A nanobody against a Pseudomonas DUF6392 family protein

The target, a DUF6392 family protein from Pseudomonas: MHTKTIETLTRALGHTYTELTTKGEIPKLPLQPLLKGSDNEDLIMSPAIGVEMWFDTEELKLQQIIISLLPTDEGISIYTGTLPEPFSQITDQAKARSVLGEPHQSLSERVIPGSGGKIFGGWDGYYLDQSKQRRVGFRYTKEKAVCAIGFKLTGKSFI

The starting nanobody (VHH): DVQLVESGGGLVQPGGSLRLSCAASGRSIRYRTMGWFRQAPGKEREFVVAINYKGDTDDAVSLEGRFTISRDNAKNTVYLQINSLRPEDTAVYYCASISASRLRFGPFGGEFDYWGQGTLVTVSS

Structure prediction before any mutation:
Amino acid sequence: MHTKTIETLTRALGHTYTELTTKGEIPKLPLQPLLKGSDNEDLIMSPAIGVEMWFDTEELKLQQIIISLLPTDEGISIYTGTLPEPFSQITDQAKARSVLGEPHQSLSERVIPGSGGKIFGGWDGYYLDQSKQRRVGFRYTKEKAVCAIGFKLTGKSFI
Amino acid sequence: DVQLVESGGGLVQPGGSLRLSCAASGRSIRYRTMGWFRQAPGKEREFVVAINYKGDTDDAVSLEGRFTISRDNAKNTVYLQINSLRPEDTAVYYCASISASRLRFGPFGGEFDYWGQGTLVTVSS
């Protein structure tokens, strides 16, 4: 997946699966819950290795894109392609905050419940534009390395 | 929606044991991570123990293995076995739930989204 394609996908946030597939902007792959047979609130497709697109179940609108960069969990495919600027240079929390400033939202380090003691290094989130409708987020390892990048709609209840 | 109802709280003596139950309704817990949290008077809510959909468990290190979670998916219920009870275990105990997709930590995830009302455990002296 090329840098230009990732940029195009971020503009796809909020559009429906039907709109995106009809226009040829994403491949027509089946949407699946993370666990087959579950009552999850999210339906997922992977247009490329290490890239996931998450759709809501009610309107099939694209809510989140996740790019996995480090193998932090069992069965996680890793994206090895290029990233658009400035994300290509952001490899840890110190760099994210140096390049982007103080995060607009964040979650601190904690143990991942049910993981056998794995440490979640938290995340930092930033608005992508003045409308504050889209966010970019950086998930960290315990060592504060960026292990995933996400692009997400802010949502209705975000204050 | 998942509704969670805790039961089994009460007064116990130090060194005793207690089993709490958390009955879930509205949705199956089969593919969810379930957890127990507690809140003592004047303190913040703290993590106790969790079990994922595969049956793997973990607990807070400070609890020294005295708390054991189990699940019965057929009854849509989780349990908390508390052994060697101490006065500092006095708290309201809460059952909580998170879907596997929300627990899988992309940015912006990792918080339990459904909570019960709590059940009080009092350890007398």
């Amino acid at each position: 997946m090329h840098t230009k394609t990732i940029e195009t996908l971020t503009r796809a946030l909020g559009h429906t699966y039907t709109e995106l597939t009809t226009k040829g902007e994403i491949p027509k792959l089946p949407l699946q819950p993370l666990l087959k047979g579950s009552d999850n609130e999210d339906l997922i497709m992977s247009p490329a290795i290490g890239v996931e697109m998450w759709f809501d179940t009610e309107e099939l609108k694209l809510q989140q894109i996740i790019i996995s960069l480090l193998p932090t969990d069992e069965g996680i495919s890793i994206y090895t392609g290029t990233l658009p600027e400035p994300f290509s240079q952001i490899t840890d929390q110190a760099k994210a905050r140096s390049v982007l400033g103080e995060p607009h939202q964040s979650l601190s380090e904690r143990v991942i419940p049910g993981s056998g003691g794995k440490i979640f290094g938290g995340w930092d989130g930033y608005y992508l534009d003045q409308s504050k409708q889209r966010r970019v987020g950086f998930r960290y390892t315990k060592e504060k390395a960026v292990c995933a990048i996400g692009f997400k709609l802010t949502g209705k209840s975000f204050i | 929606d998942v509704q969670l109802v805790e039961s089994g709280g009460g007064l116990v003596q130090p060194g005793g044991s207690l089993r709490l139950s958390c009955a879930a309704s509205g949705r199956s817990i089969r593919y969810r991570t379930m957890g127990w949290f507690r809140q003592a008077p004047g303190k913040e809510r703290e993590f106790v123990v969790a079990i994922n959909y595969k049956g793997d468990t973990d607990d807070a290190v400070s609890l020294e293995g005295r708390f054991t979670i189990s699940r019965d998916n057929a009854k849509n219920t989780v349990y908390l076995q508390i052994n060697s009870l101490r006065p500092e275990d006095t708290a309201v105990y809460y059952c909580a739930s998170i879907s596997a997709s929300r627990l899988r930590f992309g940015p912006f995830g990792g918080e339990f989204d459904y909570w019960g009302q709590g059940t009080l455990v009092t350890v007398s002296s």

Residues are numbered sequentially along each chain, not by an antibody scheme. The site is a face of beta strands bordered by loops. At the start, the binder's CDR3 lays P107 and F108 on the strands around target G137. CDR2 meets the glycine-rich target loop from R110 to G117, and CDR1 lies along the target loop from L34 to D42, which ends in acidic residues. All structures and binding outcomes here are computational estimates, and none has been measured.

The starting sequence serves as the running best, and R27P/N52Y/D58R lowers its computed binding. Binder R27 had formed salt bridges with target D39 and E41, while N52 and D58 hydrogen-bonded to the backbone of the glycine-rich loop. Proline removes a charge, and the larger residues may crowd the loop, but the mutant has no reliable pose to confirm this.

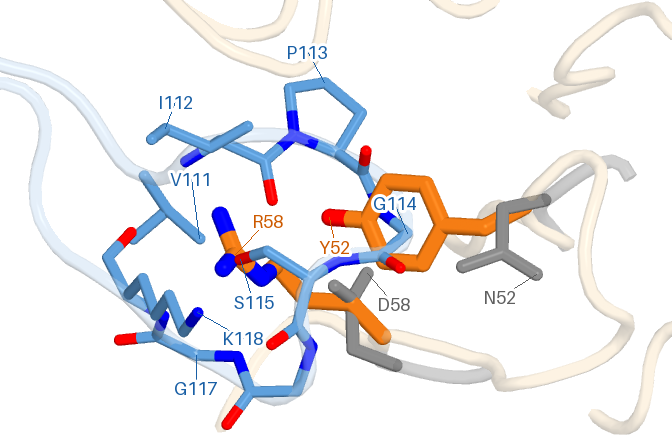
Binder D58R and N52Y overlaid on the earlier pose near target P113 to G116, with old side chains gray, new ones orange and target residues blue. Dashes in these pictures mark polar contacts in a single prediction; the description keeps to bonds found in a majority of the models.

Y53K/D58E is predicted to be harmful. Binder Y53 had rested against target L35, and D58 reached the backbone of target G114 to G116. The mutant's placement is uncertain. Lysine may be a poorer partner for leucine, or glutamate too long for the loop.

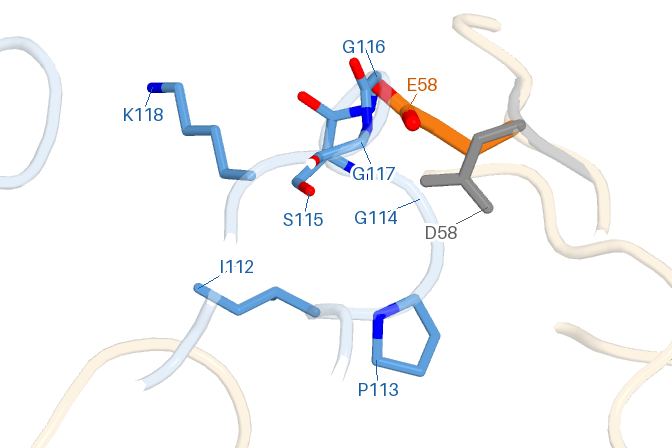
Binder D58E overlaid on the earlier pose beside target G114, S115 and G116.

With S101T/R102K, computed binding is about unchanged, and the running best stays. Threonine keeps the contacts of serine with target L34 and W54 and adds L35, while lysine moves the salt bridge from target D42 to E41. This edge of the site appears to tolerate conservative exchanges.

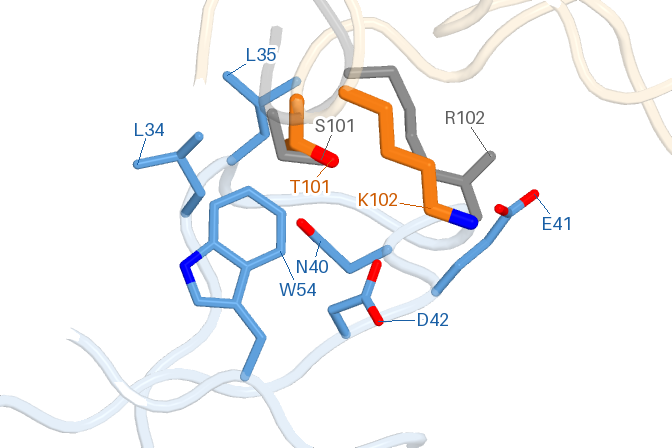
Binder S101T and R102K with target L34, L35, E41, D42 and W54.

P107I raises computed binding and becomes the running best. Proline had covered target G137 to R139 and A148 to G150, whereas isoleucine settles against W123 and G150 in a shifted pose. Binder R27 and S28 now reach target N40, and binder F47 meets target P113, though the salt bridge to target D39 and a contact with target V136 are lost. The gain belongs to this substitution, but could arise from the branched hydrophobic side chain, the freer backbone or the shift itself.

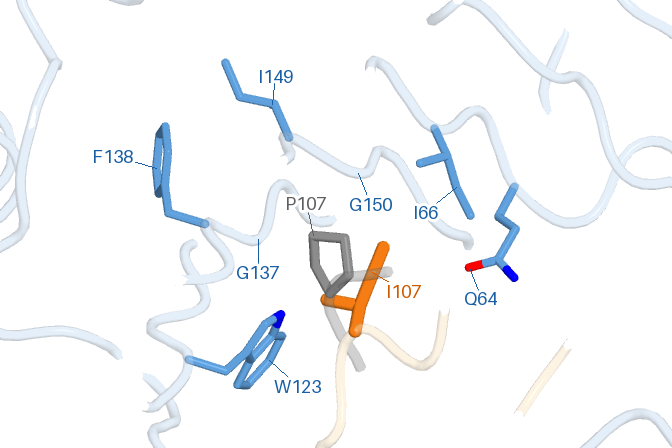
Binder P107I among target W123, G137 and G150.

The mutant S28Y/R104G/G109R is far less likely to bind, by the model, and cannot be placed with confidence. The backbone of binder S28 had bonded to target N40, R104 lay against target L34, D73 and I76, and G109 grazed target F120. Losing the long side chain at 104 or adding bulk at either small residue could be responsible.

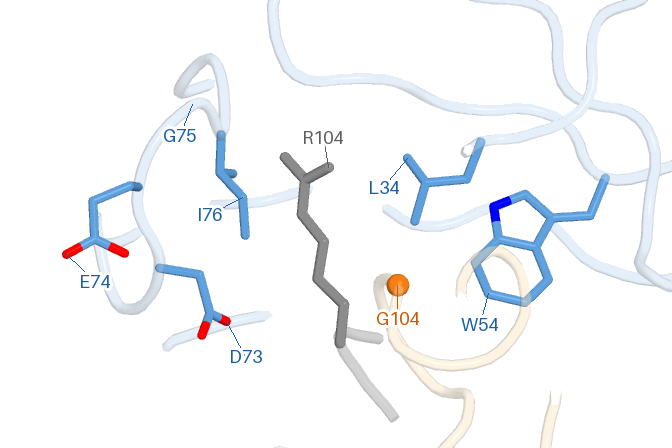
Binder R104G overlaid on the earlier pose near target L34, D73 and I76.

Computed binding goes down with S101F/F105M/G109S. Binder S101 had hydrogen-bonded to target E41 beside L34 and W54, and binder F105 sat against target E52, W54, I66 and I76. Phenylalanine lacks the hydroxyl of serine and needs more room, a plausible cost, although no dependable structure separates the three substitutions.

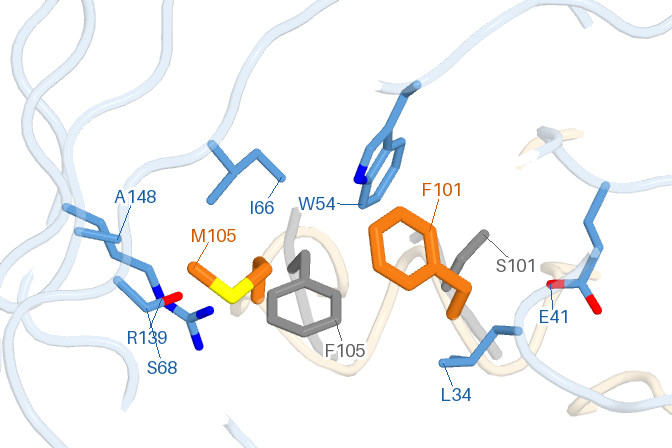
Binder F105M and S101F overlaid on the earlier pose near target L34, E41, W54 and I66.

D58Y/R102V/G106S is predicted to be very harmful, and its pose is unresolved. In the running best, binder R102 and G106 only brush the target, while D58 bonds to the glycine-rich loop. That casts suspicion on the bulky tyrosine, though the other substitutions could reshape CDR3.

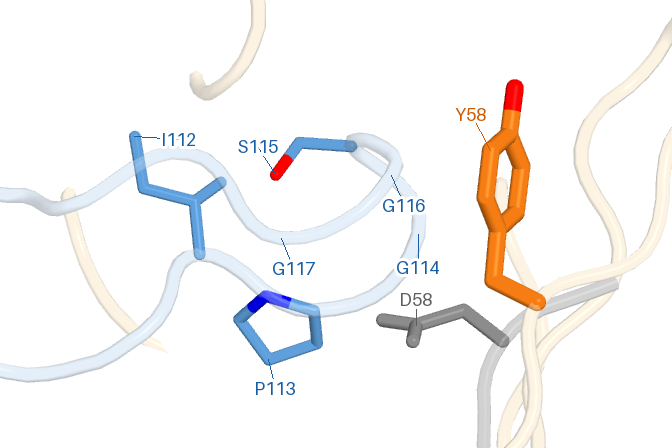
Binder D58Y beside target I112 to G117.

R32K/Y114G sends computed binding sharply down and yields no trustworthy pose. Binder R32 had hydrogen-bonded to the backbone of target N40, which the shorter lysine may fail to do. Binder Y114 had no lasting target contact, so any cost there is presumably indirect, perhaps lost support for CDR3.

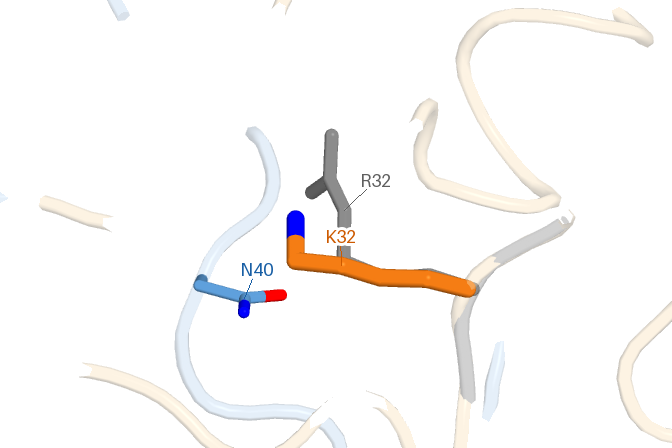
Binder R32K overlaid on the earlier pose beside target N40.

D58N/G110M is more likely to bind, by the model, and both substitutions are carried forward. Asparagine, close to aspartate in size but neutral, keeps the bonds to the backbone of target G114 and S115, gives up G116, and leans on V111 and P113. Methionine reaches target R110, I112 and F120, where glycine had no steady partner. Covering that largely hydrophobic patch probably helps, but either substitution could supply the gain.

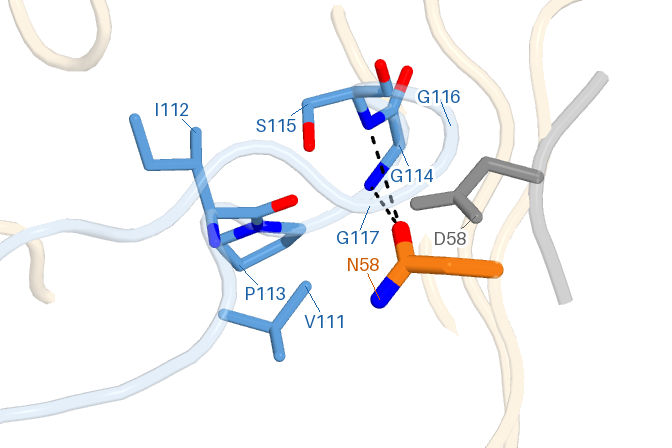
Binder D58N with target V111, P113, G114 and S115.

With D56G/F105G/G106D, computed binding goes up greatly, making this the running best. Binder position 105 gives up its packing against target E52, W54 and I66 and gains a backbone hydrogen bond to target Q64. Binder D106, replacing a glycine that hardly met the target, forms a salt bridge with target K152 and bonds through its backbone to target R139. In CDR2, position 56 remains marginal, but its neighbour T57 now pairs backbone to backbone with target G114 and G116. Binder R104 gains a salt bridge to target D73, while the contacts of binder N58, S101 and R104 with target S115, W54 and L34, respectively, lapse. The new glycines may let both loops settle into better hydrogen-bonding positions, though the credit cannot be divided.

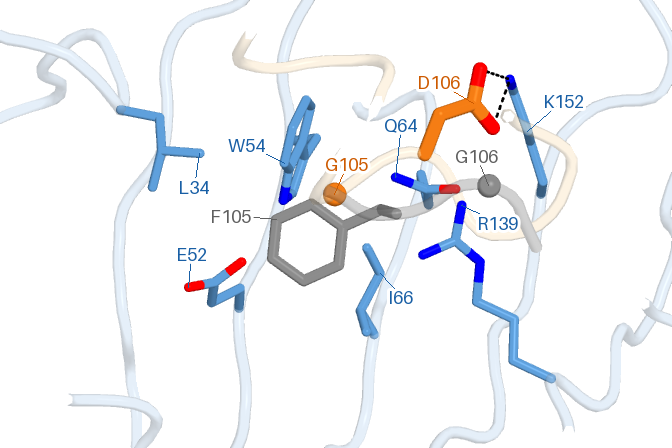
Binder F105G and G106D with target W54, Q64, R139 and K152.

T33D/N58H/E111I makes binding much less likely, by the model. Binder T33 had touched target P113, and aspartate finds no stable contact. Histidine stays against target V111 but loses the bond to G114, and the backbone pairing of binder T57 disappears. Isoleucine keeps target L107 and adds W123. A loosened hold on the glycine-rich loop seems the likeliest cost.

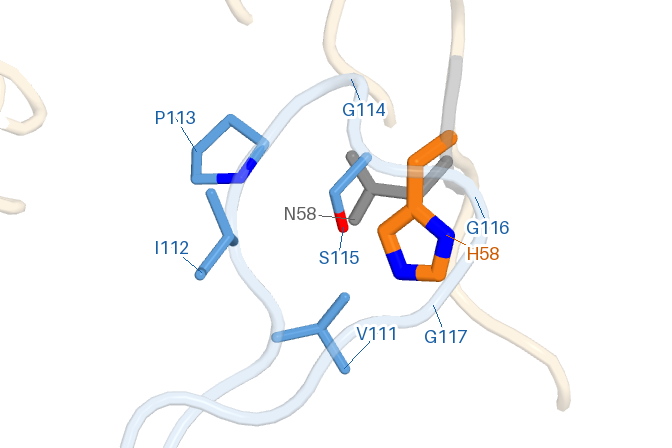
Binder N58H beside target V111, P113 and G114.

Computed binding falls steeply for Y31D/G105R/F108N. Binder Y31 had lain along target L35, G37 and S38, whereas aspartate only skims the acidic region at D39 and N40. Binder F108 had spanned target W123, G125, R135 to G137 and K152, of which asparagine retains W123 and a hydrogen bond to K152. Arginine gains a salt bridge to target E52 and contacts with W54, S68 and I76, but binder T57 and R104 lose backbone bonds. The new contacts apparently do not repay these losses.

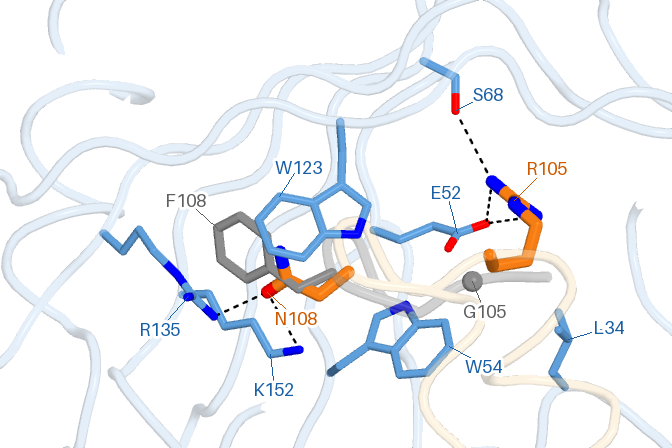
Binder F108N and G105R with target E52, W54, W123 and K152.

T33W/F108T/F112M is predicted to do great harm, and no convincing pose emerges. Binder T33 and F112 had both pressed against target P113. Tryptophan may overfill that space and methionine may fit it less well, while threonine is probably too small to cover the strands as binder F108 did.

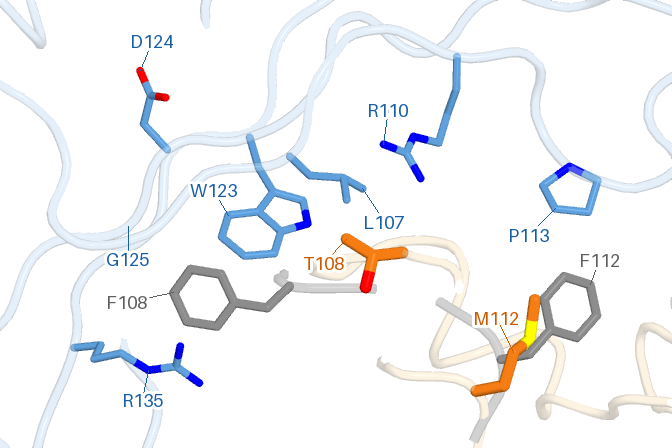
Binder F108T and F112M overlaid on the earlier pose near target P113, W123 and R135.

A50L/F108L/F112L brings a large drop in computed binding, with no reliable placement. Binder A50 and F112 had flanked target P113, and F108 lay on the strands. Since all three positions remain hydrophobic, size and shape seem to matter at one or more of them.

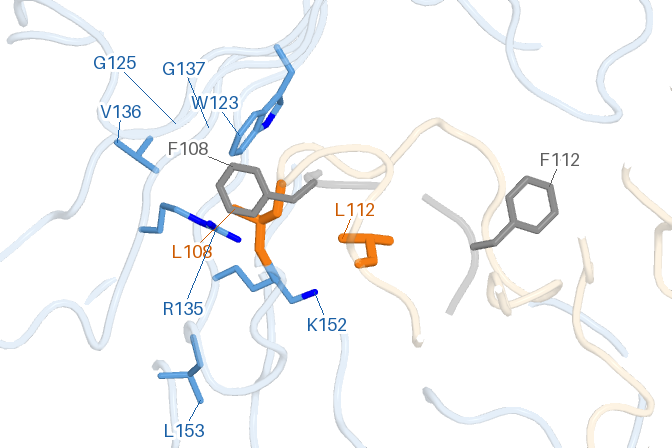
Binder F108L and F112L, with target W123, R135, G137 and K152.

G56T/L103I is predicted to be harmless but offers no clear gain, so it is not kept. Threonine adds packing against target G114 and S115. Isoleucine loses the contact of leucine with target P113 but preserves the backbone bond to R139. Binder T57 releases target G114, and binder R104 swaps target D73 for E52. These gains and losses appear to cancel.

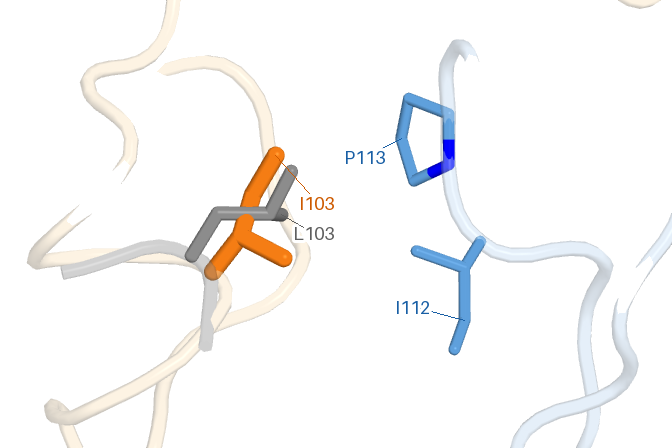
Binder L103I near target I112 and P113.

N52S leaves computed binding about level, and the running best stands. Serine still touches target G114, although the hydrogen bonds to that residue from binder positions 52 and 57 are gone. Those particular bonds therefore seem dispensable.

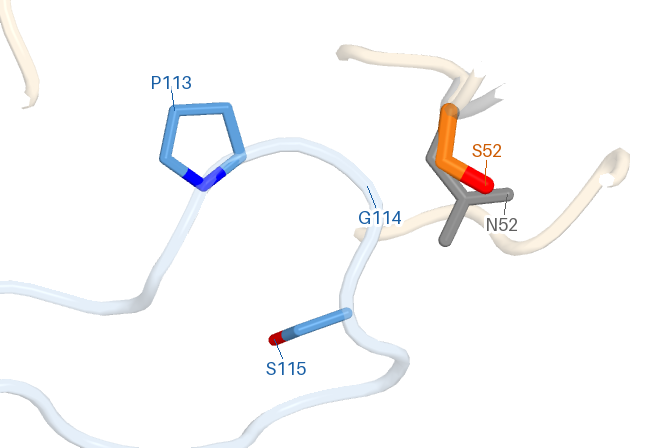
Binder N52S beside target P113, G114 and S115.

The mutant F108E is far less likely to bind, by the model. Glutamate forms salt bridges with target R135 and K152 and still touches W123, but no longer covers G125, V136 or G137. Elsewhere contacts rearrange, and binder R102 loses its salt bridge to target D42. The target's glycines probably leave a flat hollow suited to a ring, where even a well-paired charge cannot repay lost packing and the cost of shedding water.

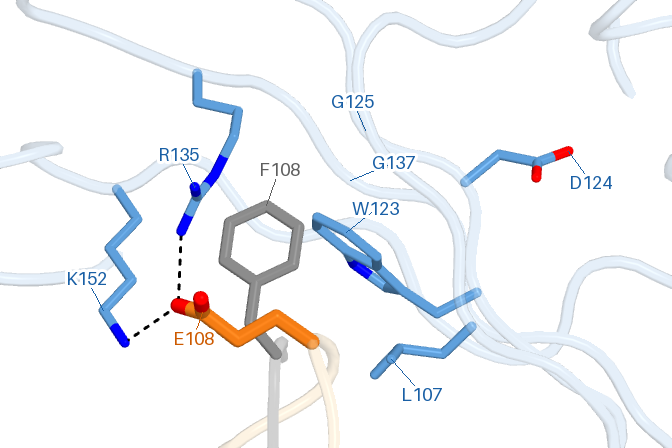
Binder F108E among target W123, G125, R135, G137 and K152.

The best design overall carries D56G/D58N/F105G/G106D/P107I/G110M. Its interface is confidently predicted, and its computed binding is far above that of the start.

Its sequence: DVQLVESGGGLVQPGGSLRLSCAASGRSIRYRTMGWFRQAPGKEREFVVAINYKGGTNDAVSLEGRFTISRDNAKNTVYLQINSLRPEDTAVYYCASISASRLRGDIFGMEFDYWGQGTLVTVSS

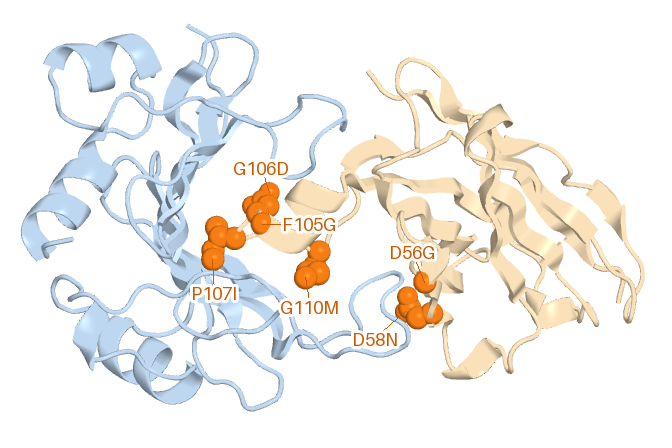
The whole final complex, with the target pale blue, the binder pale orange and side chains that differ from the start as orange spheres.

The predictions favor a binder whose CDR3 covers the target's strands with a branched hydrophobic residue at 107 and phenylalanine at 108, both preferences supported by single substitutions. Grouped substitutions point to glycine at 105, aspartate at 106 facing target K152, and methionine at 110 against target I112 and F120, with the CDR3 backbone hydrogen-bonding to target Q64 and R139.

Around the glycine-rich loop, they favor enclosing target P113 with binder T33, A50 and F112, along with glycine at 56 and a short polar side chain such as asparagine at 58. At the other border, the favored design keeps binder Y31 and Y53 on target L35, and binder R27 and R102 opposite target E41 and D42. Modest exchanges at binder 52, 56 and 101 to 103 are predicted to be tolerated.

The clearest thing to avoid is trading the ring at binder 108 for an acidic group, however inviting the nearby positive charges look. Every mutant that replaces F108, enlarges residue 58 or alters T33, A50 or F112 loses computed binding, though apart from F108E each carries other substitutions that may share the blame.